Fitting a small binder to the helix and strand of HypA

The edge of a β-sheet lying beside a helix sets a binder two chemical tasks at once. The strand's backbone needs hydrogen-bond partners in the right register, while the neighbouring leucines, methionines and tyrosine offer a greasy surface bordered by acidic side chains. This was the site on HypA, a hydrogenase maturation factor from Pseudomonadota, and the binder was a 65-residue miniprotein.

Target sequence: MHELSIARSLIDLASEYAEENRACGVDHIFVRLGVLSGMLRPLHFCFTSAAKGTVCEGATLDIEEVPVTVRCANCGQEGVPVNRHSLRCPKCFSTTVRIVTGNEMQLVSIKVNTARDSHEHLC

Starting binder sequence: NKIIKFSKDWNILLKFYLKAKTSRSREIFEKTKKKLTKIFRKFFKENGPDHAAAKLFAKIMKKIQ

Predicted structure:
């Protein structure tokens, strides 16, 4: 499934970074995702399945959704576009706009477990 | 417990990696892969091979091929 593959790609990266930092497991994952990123549905529906068998298994996923805003190249107005589908300036309806927010794909932080006494224990 | 925060540079590489992995267009995939490669080379040159993020993204570059 494409959505599961997307969720697994993020989790694989978070897992490798946590392991590189000698973490035993991941408690929380904090992400900032734009509405236009394509990551919201995959993570909402597939996170738990994608995390199984990884150090992220059982982690809480906290998603900060970022709405779409644009800046018009024609009149300079910044704001929420008239139509999310066509992305037009809210003032002059020009299609010559730059997306300011809404495409974010940011892993903000993870909260990890360190082994309580890891020199003799496997995590 | 420990909180690991991710740098701006790490998230730039992450963004391009995820865009490449989610692309359904070969044209967009190839353009995104070129951008990722350029950003990675700059990051690697500036930070060296022993930087933890450089090691991670070297693994990533293998997976995209």
């Amino acid at each position: 499934m494409h959505e599961l593959s997307i969720a697994r790609s993020l989790i694989d990266l978070a897992s490798e970074y946590a392991e590189e930092n000698r973490a035993c497991g991941v408690d929380h994952i904090f992400v900032r995702l734009g509405v236009l990123s394509g990551m919201l549905r995959p993570l909402h529906f597939c996170f738990t399945s994608a995390a199984k068998g990884t150090v992220c298994e059982g982690a809480t996923l906290d998603i900060e959704e970022v709405p779409v805003t644009v800046r018009c190249a024609n009149c300079g107005q910044e704001g929420v576009p008239v139509n999310r589908h066509s992305l037009r300036c809210p003032k002059c309806f020009s299609t010559t706009v730059r997306i300011v927010t809404g495409n974010e794909m940011q892993l903000v932080s993870i909260k990890v477990n360190t082994a309580r006494d890891s020199h003799e224990h496997l995590c | 417990n420990k909180i690991i925060k991710f740098s701006k540079d790490w998230n730039i590489l992450l963004k391009f990696y995820l865009k490449a992995k989610t692309s359904r267009s070969r044209e967009i995939f190839e353009k995104t892969k070129k951008k990722l490669t350029k950003i990675f080379r700059k990051f690697f040159k500036e930070n060296g091979p022993d930087h933890a993020a450089a090691k991670l993204f070297a693994k990533i570059m293998k997976k995209i091929q």

All the structures and outcomes here were computed, with predicted complexes judged at their interface, and none was measured.

In the starting model, the binder's first strand paired with the target's V108, I110 and V112. Its first helix lay across both the target's strand and helix, and its third helix met the target's L13, E16 and Y17. Each round tested one replacement against the working design, the best sequence up to that point.

Round 1 tried K2R in the binder's strand, and the replacement was predicted to be harmless. Lysine had made a backbone hydrogen bond with the target's V112 and rested against T114. Arginine kept that bond, packed on V112 instead and reached the backbone of the target's N21. The extra hydrogen bond brought no clear advantage, so lysine stayed.

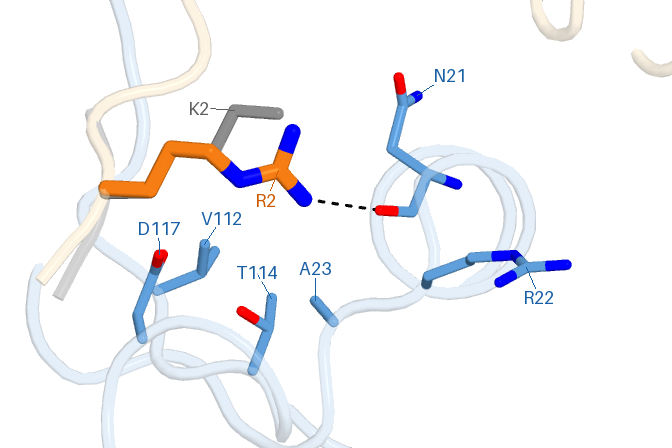
K2R near the target's N21, V112 and T114, with the old side chain in gray, the new one in orange and target residues in blue. Each close-up shows one of several predicted models, with close polar atoms joined by dashes; the text goes by what most predictions agree on, which may be fewer bonds.

In round 2, Y17L in the binder's first helix gave a poorer predicted binder. The tyrosine had packed against the target's L13, whereas the leucine variant could not be docked with confidence. Leucine is hydrophobic too, so the ring's reach or broad face may have been what mattered.

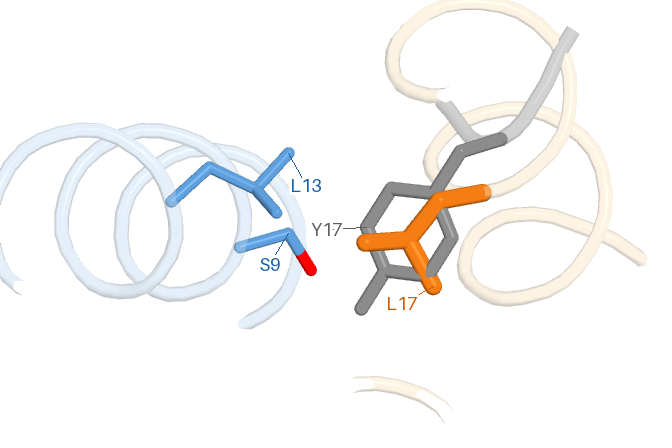
Y17L beside the target's S9 and L13.

Round 3 made K15V in the same helix, and the predicted effect was negative. Lysine had lain against the target's M105, a contact that its long hydrocarbon stem can make despite the charged tip. No reliable placement emerged with valine, which may have been too short or less comfortable in a helix.

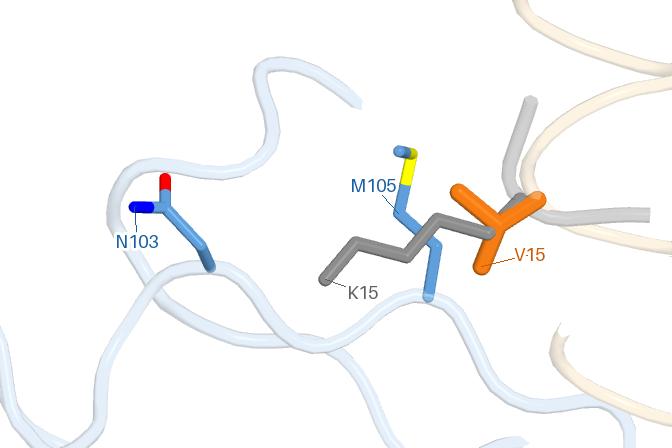
K15V with the target's N103 and M105.

With K2P in round 4, the ranking was essentially unchanged. Proline kept the backbone bond to the target's V112 and the contact with T114, and added packing on V112, while the binder's W10 picked up the target's L13. Proline has no amide hydrogen to donate, so this position probably bonded through its carbonyl. The replacement was not kept.

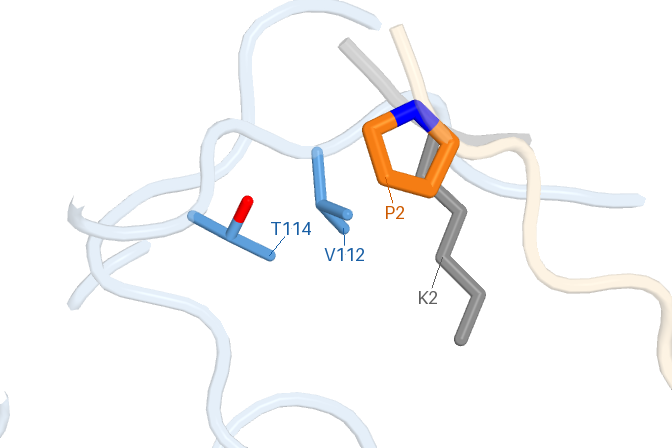
K2P next to the target's V112 and T114.

Round 5 tested Y17W on the binder, with a neutral predicted effect. Tryptophan preserved tyrosine's contact with the target's L13 and extended to S9, and the binder's W10 again reached L13. Together with the leucine result, this suggested that the position favored an aromatic ring, though a larger one added little. Tyrosine remained.

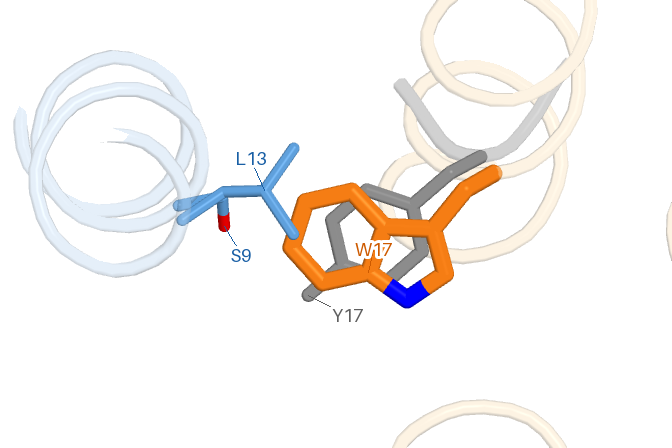
Y17W alongside the target's S9 and L13.

In round 6, A52R in the binder's third helix ranked worse. Alanine had only grazed the target's E20, and arginine did no more, forming no salt bridge despite the opposite charges. Elsewhere, the binder's W10 lost its contact with the target's L107. A small shift in the fit might have been responsible, but the local contacts offered no clear explanation.

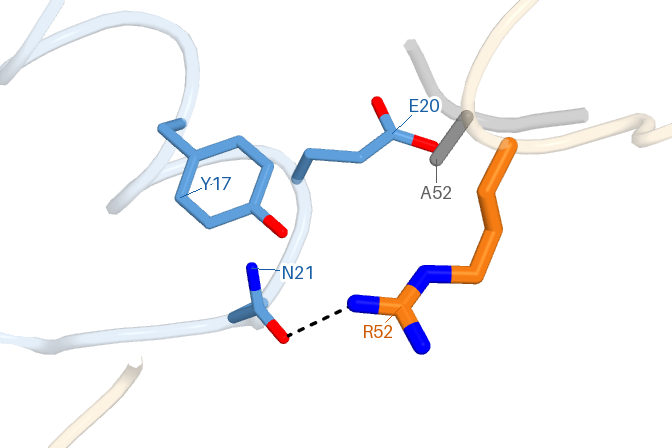
A52R near the target's Y17, E20 and N21.

Round 7 introduced L18A in the binder's first helix, which was predicted to destabilize the complex severely. Leucine had bridged the target's S9 and M105, touching both the helix and the strand. With alanine, the model found no convincing arrangement. A methyl group probably left too much of the space between them empty.

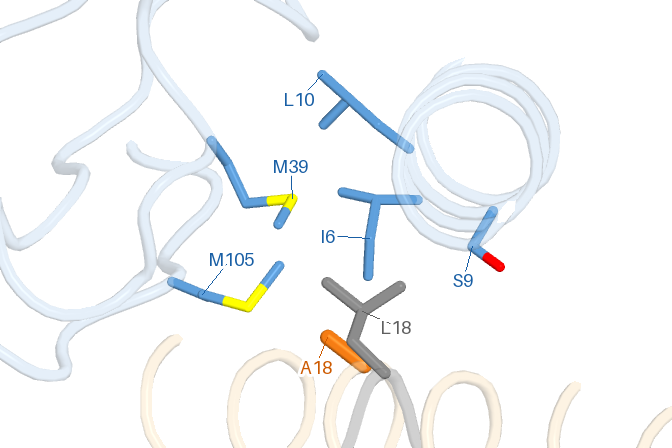
L18A among the target's I6, S9, L10, M39 and M105.

F6Y, in round 8, produced a much poorer predicted binder. This strand phenylalanine had nestled among the target's Y17, L107, S109 and I110, with its backbone bonded to V108. Adding one hydroxyl left the binder's placement uncertain. The likely reason was a snug, largely nonpolar pocket with no room or hydrogen-bond partner for the new group.

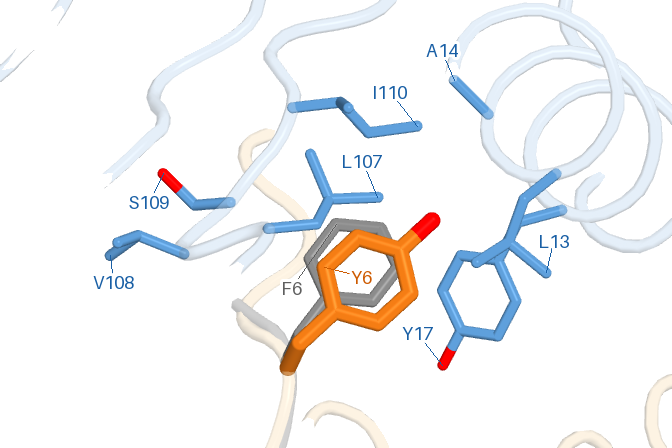
F6Y with the target's Y17, L107, V108, S109 and I110.

Round 9 placed L14K in the binder's first helix, and the predicted effect was strongly negative. Leucine had packed against two target leucines, L10 and L107, and the lysine variant yielded no dependable model of the complex. Burying a charge among such side chains would mean stripping away its water with nothing to compensate. The starting sequence was still the working design.

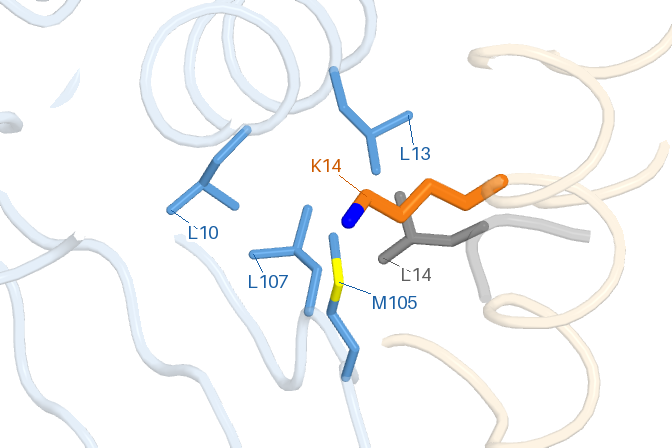
L14K facing the target's L10, L13, M105 and L107.

In round 10, W10E in the same helix was predicted to be helpful. Tryptophan had packed on the target's Y17 and L107, while glutamate only brushed Y17. The binder's K2 gained a hydrogen bond to the target's N21, but its I4 and I60 lost contact with the target's Y17 and L13, respectively. These changes did not readily explain the gain, although removing a bulky ring may have eased the fit. E10 entered the working design.

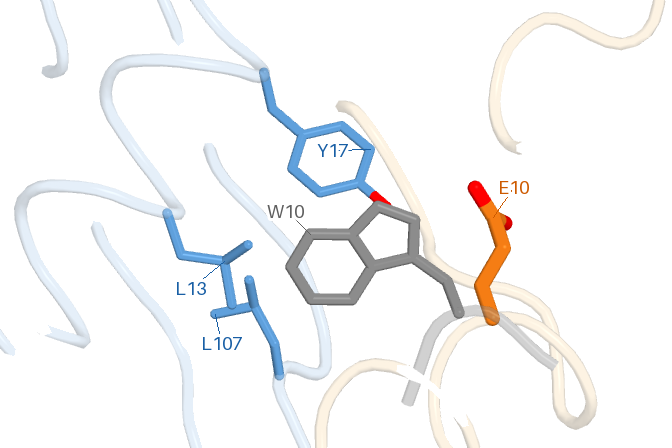
W10E beside the target's L13, Y17 and L107.

Round 11 tried K2G, which ranked about level with this new working design. Glycine gave up the hydrogen bond to the target's N21, and the binder's N1 slipped off the target's K111, but the backbone bond to V112 survived. Lysine was retained. With arginine, proline and glycine all tolerated, the backbone seemed to be this position's main contribution.

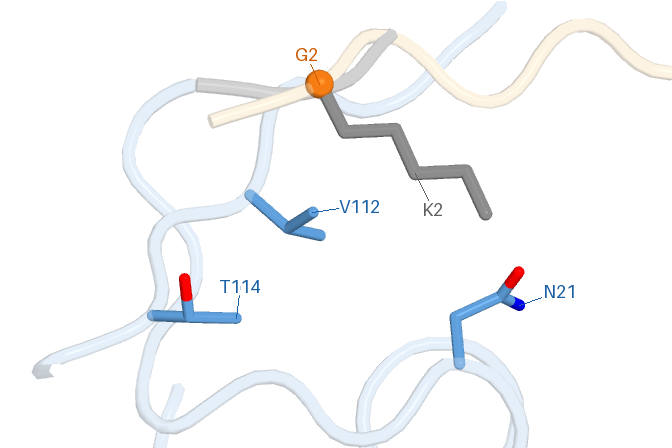
K2G near the target's N21, V112 and T114.

In round 12, N1R at the binder's amino terminus was predicted to be harmful. Asparagine had rested against the target's K111, and arginine brought a positive charge close to that lysine. Repulsion plausibly outweighed the new packing between the binder's K2 and the target's V112.

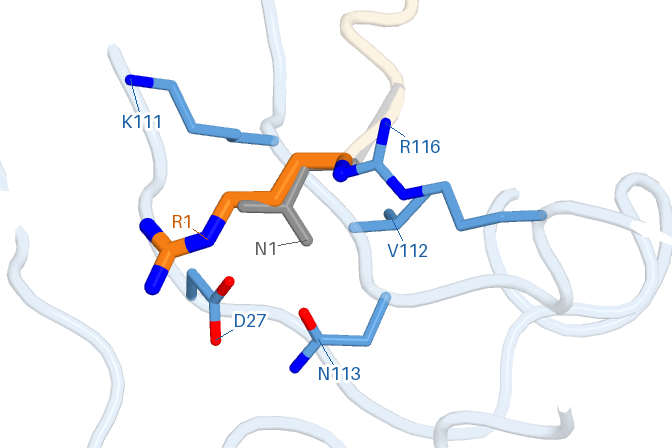
N1R with the target's D27, K111 and N113.

Round 13 tested the opposite charge with N1D, and the prediction scarcely moved. Aspartate kept asparagine's packing on the target's K111 but sat near the acidic D27. Farther away, the binder's K59 gained a salt bridge to the target's E19. With both charges near the terminus, attraction and repulsion may have cancelled, and the neutral asparagine stayed.

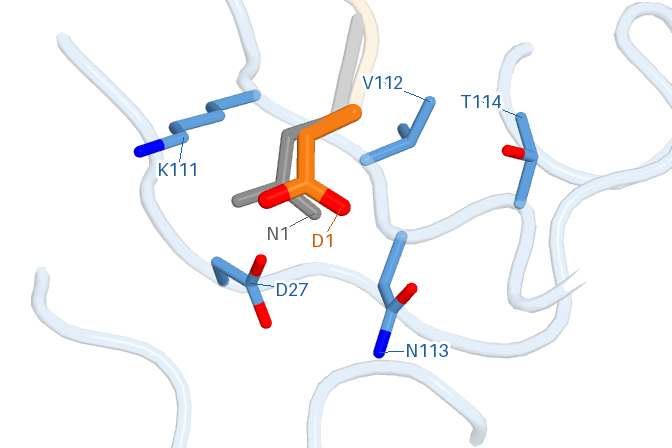
N1D with the target's D27, K111 and N113.

Round 14 made L56D in the binder's third helix, and it ranked far worse. Leucine had covered the target's E16 and Y17, whereas the aspartate variant had no trustworthy docked position. The replacement probably carried two costs, removing a nonpolar partner for the tyrosine ring and bringing a negative charge toward an acidic helix face.

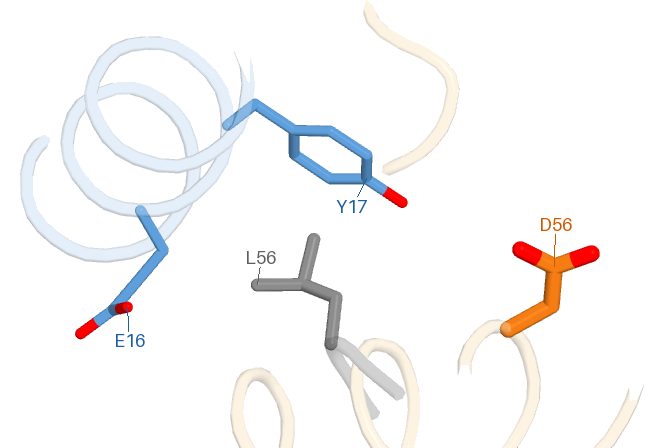
L56D laid onto the working design's pose, beside the target's E16 and Y17.

In round 15, F6I in the binder's strand was predicted to stabilize the complex. Phenylalanine had been touching the target's Y17 and the stretch from L107 to I110. Isoleucine kept Y17, L107 and S109 and restored the backbone bond to V108, which the working design had lacked. The binder's I4 and I60 also regained the target's Y17 and L13. A smaller, β-branched side chain suits a strand and may have let the partners settle closer, consistent with the trouble caused by the larger tyrosine. The replacement was carried forward.

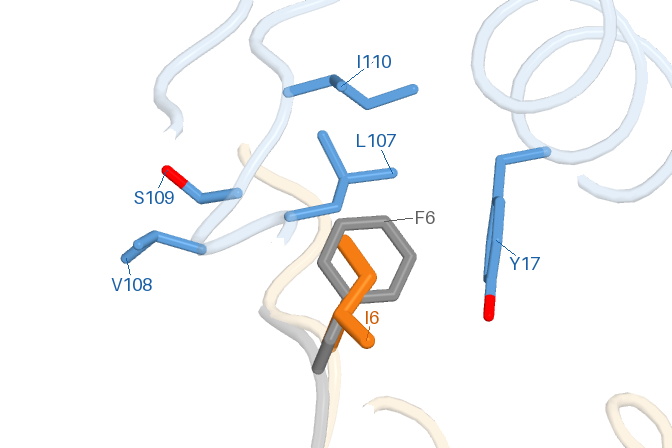
F6I with the target's Y17, L107, V108, S109 and I110.

Round 16 tried L14I in the binder's first helix, giving a better predicted binder. By then leucine lay against the target's L13 and L107, and isoleucine kept both while adding the target's Y17. The binder's own Y17 gained a hydrogen bond to the backbone of the target's S9, although it and the binder's L18 both left L13. The binder's I6 shifted from the target's S109 to V108, and its I60 reached E16. Unlike lysine, isoleucine kept this spot nonpolar, and its branching apparently fitted better. It joined the working design.

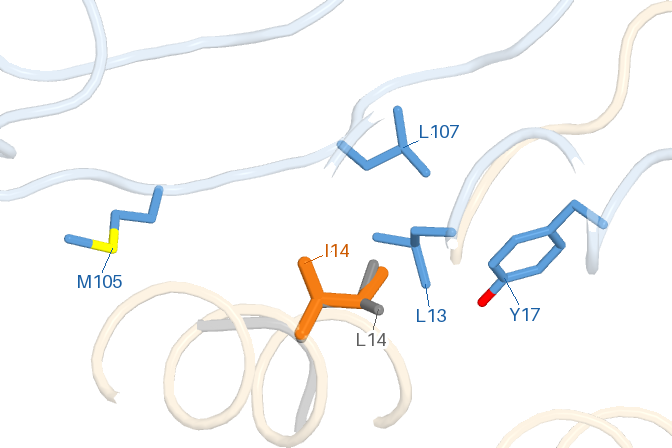
L14I facing the target's L13, Y17, M105 and L107.

In round 17, K21R in the binder's first helix made no appreciable predicted difference. Arginine kept lysine's packing on the target's S9 and added a salt bridge to D12. Such pairs often contribute little at an exposed rim, where water competes for both charges. Lysine was kept.

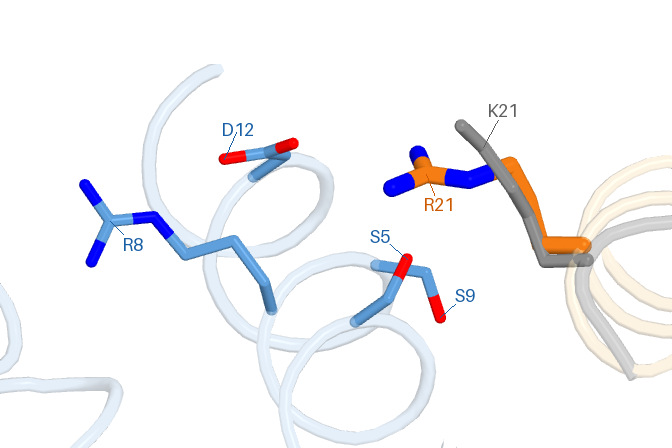
K21R near the target's S5, R8, S9 and D12.

The best design overall combined W10E, F6I and L14I. It ranked far better than the start, and its interface was predicted with confidence.

Final binder sequence: NKIIKISKDENILIKFYLKAKTSRSREIFEKTKKKLTKIFRKFFKENGPDHAAAKLFAKIMKKIQ

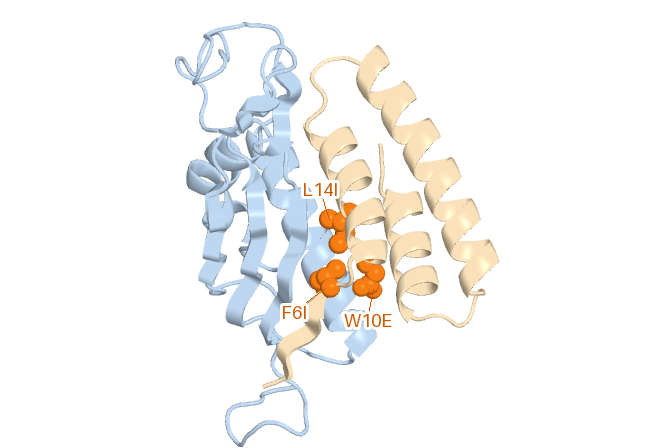
The final complex, with the target in pale blue, the binder in pale orange and the side chains that differ from the start as orange spheres.

Against this target, the predictions favor a binder strand whose positions 2, 4 and 6 bond to the backbone of the target's V112, I110 and V108, next to a closely fitted nonpolar core. Isoleucine was preferred at binder positions 6 and 14, against the target's Y17 and L107. Leucine served at 18, over the target's M39 and M105, and at 56, over E16 and Y17. Around that core, the binder did best with an aromatic ring at 17, glutamate over tryptophan at 10, lysine over valine at 15 and alanine over arginine at 52. Its K55, K59 and K63 paired with the target's E20, E19 and E16 in the final model, though their value was not tested individually.

The predictions argue most strongly against a charge at binder position 14 or 56, tyrosine at 6 and trimming 18 to alanine, and they also disfavor arginine at 1, beside the target's K111. Position 2 tolerated very different side chains, and an extra polar contact there or at 21 brought little. What the models favor most is an intact strand pairing with well-shaped hydrophobic side chains beside it.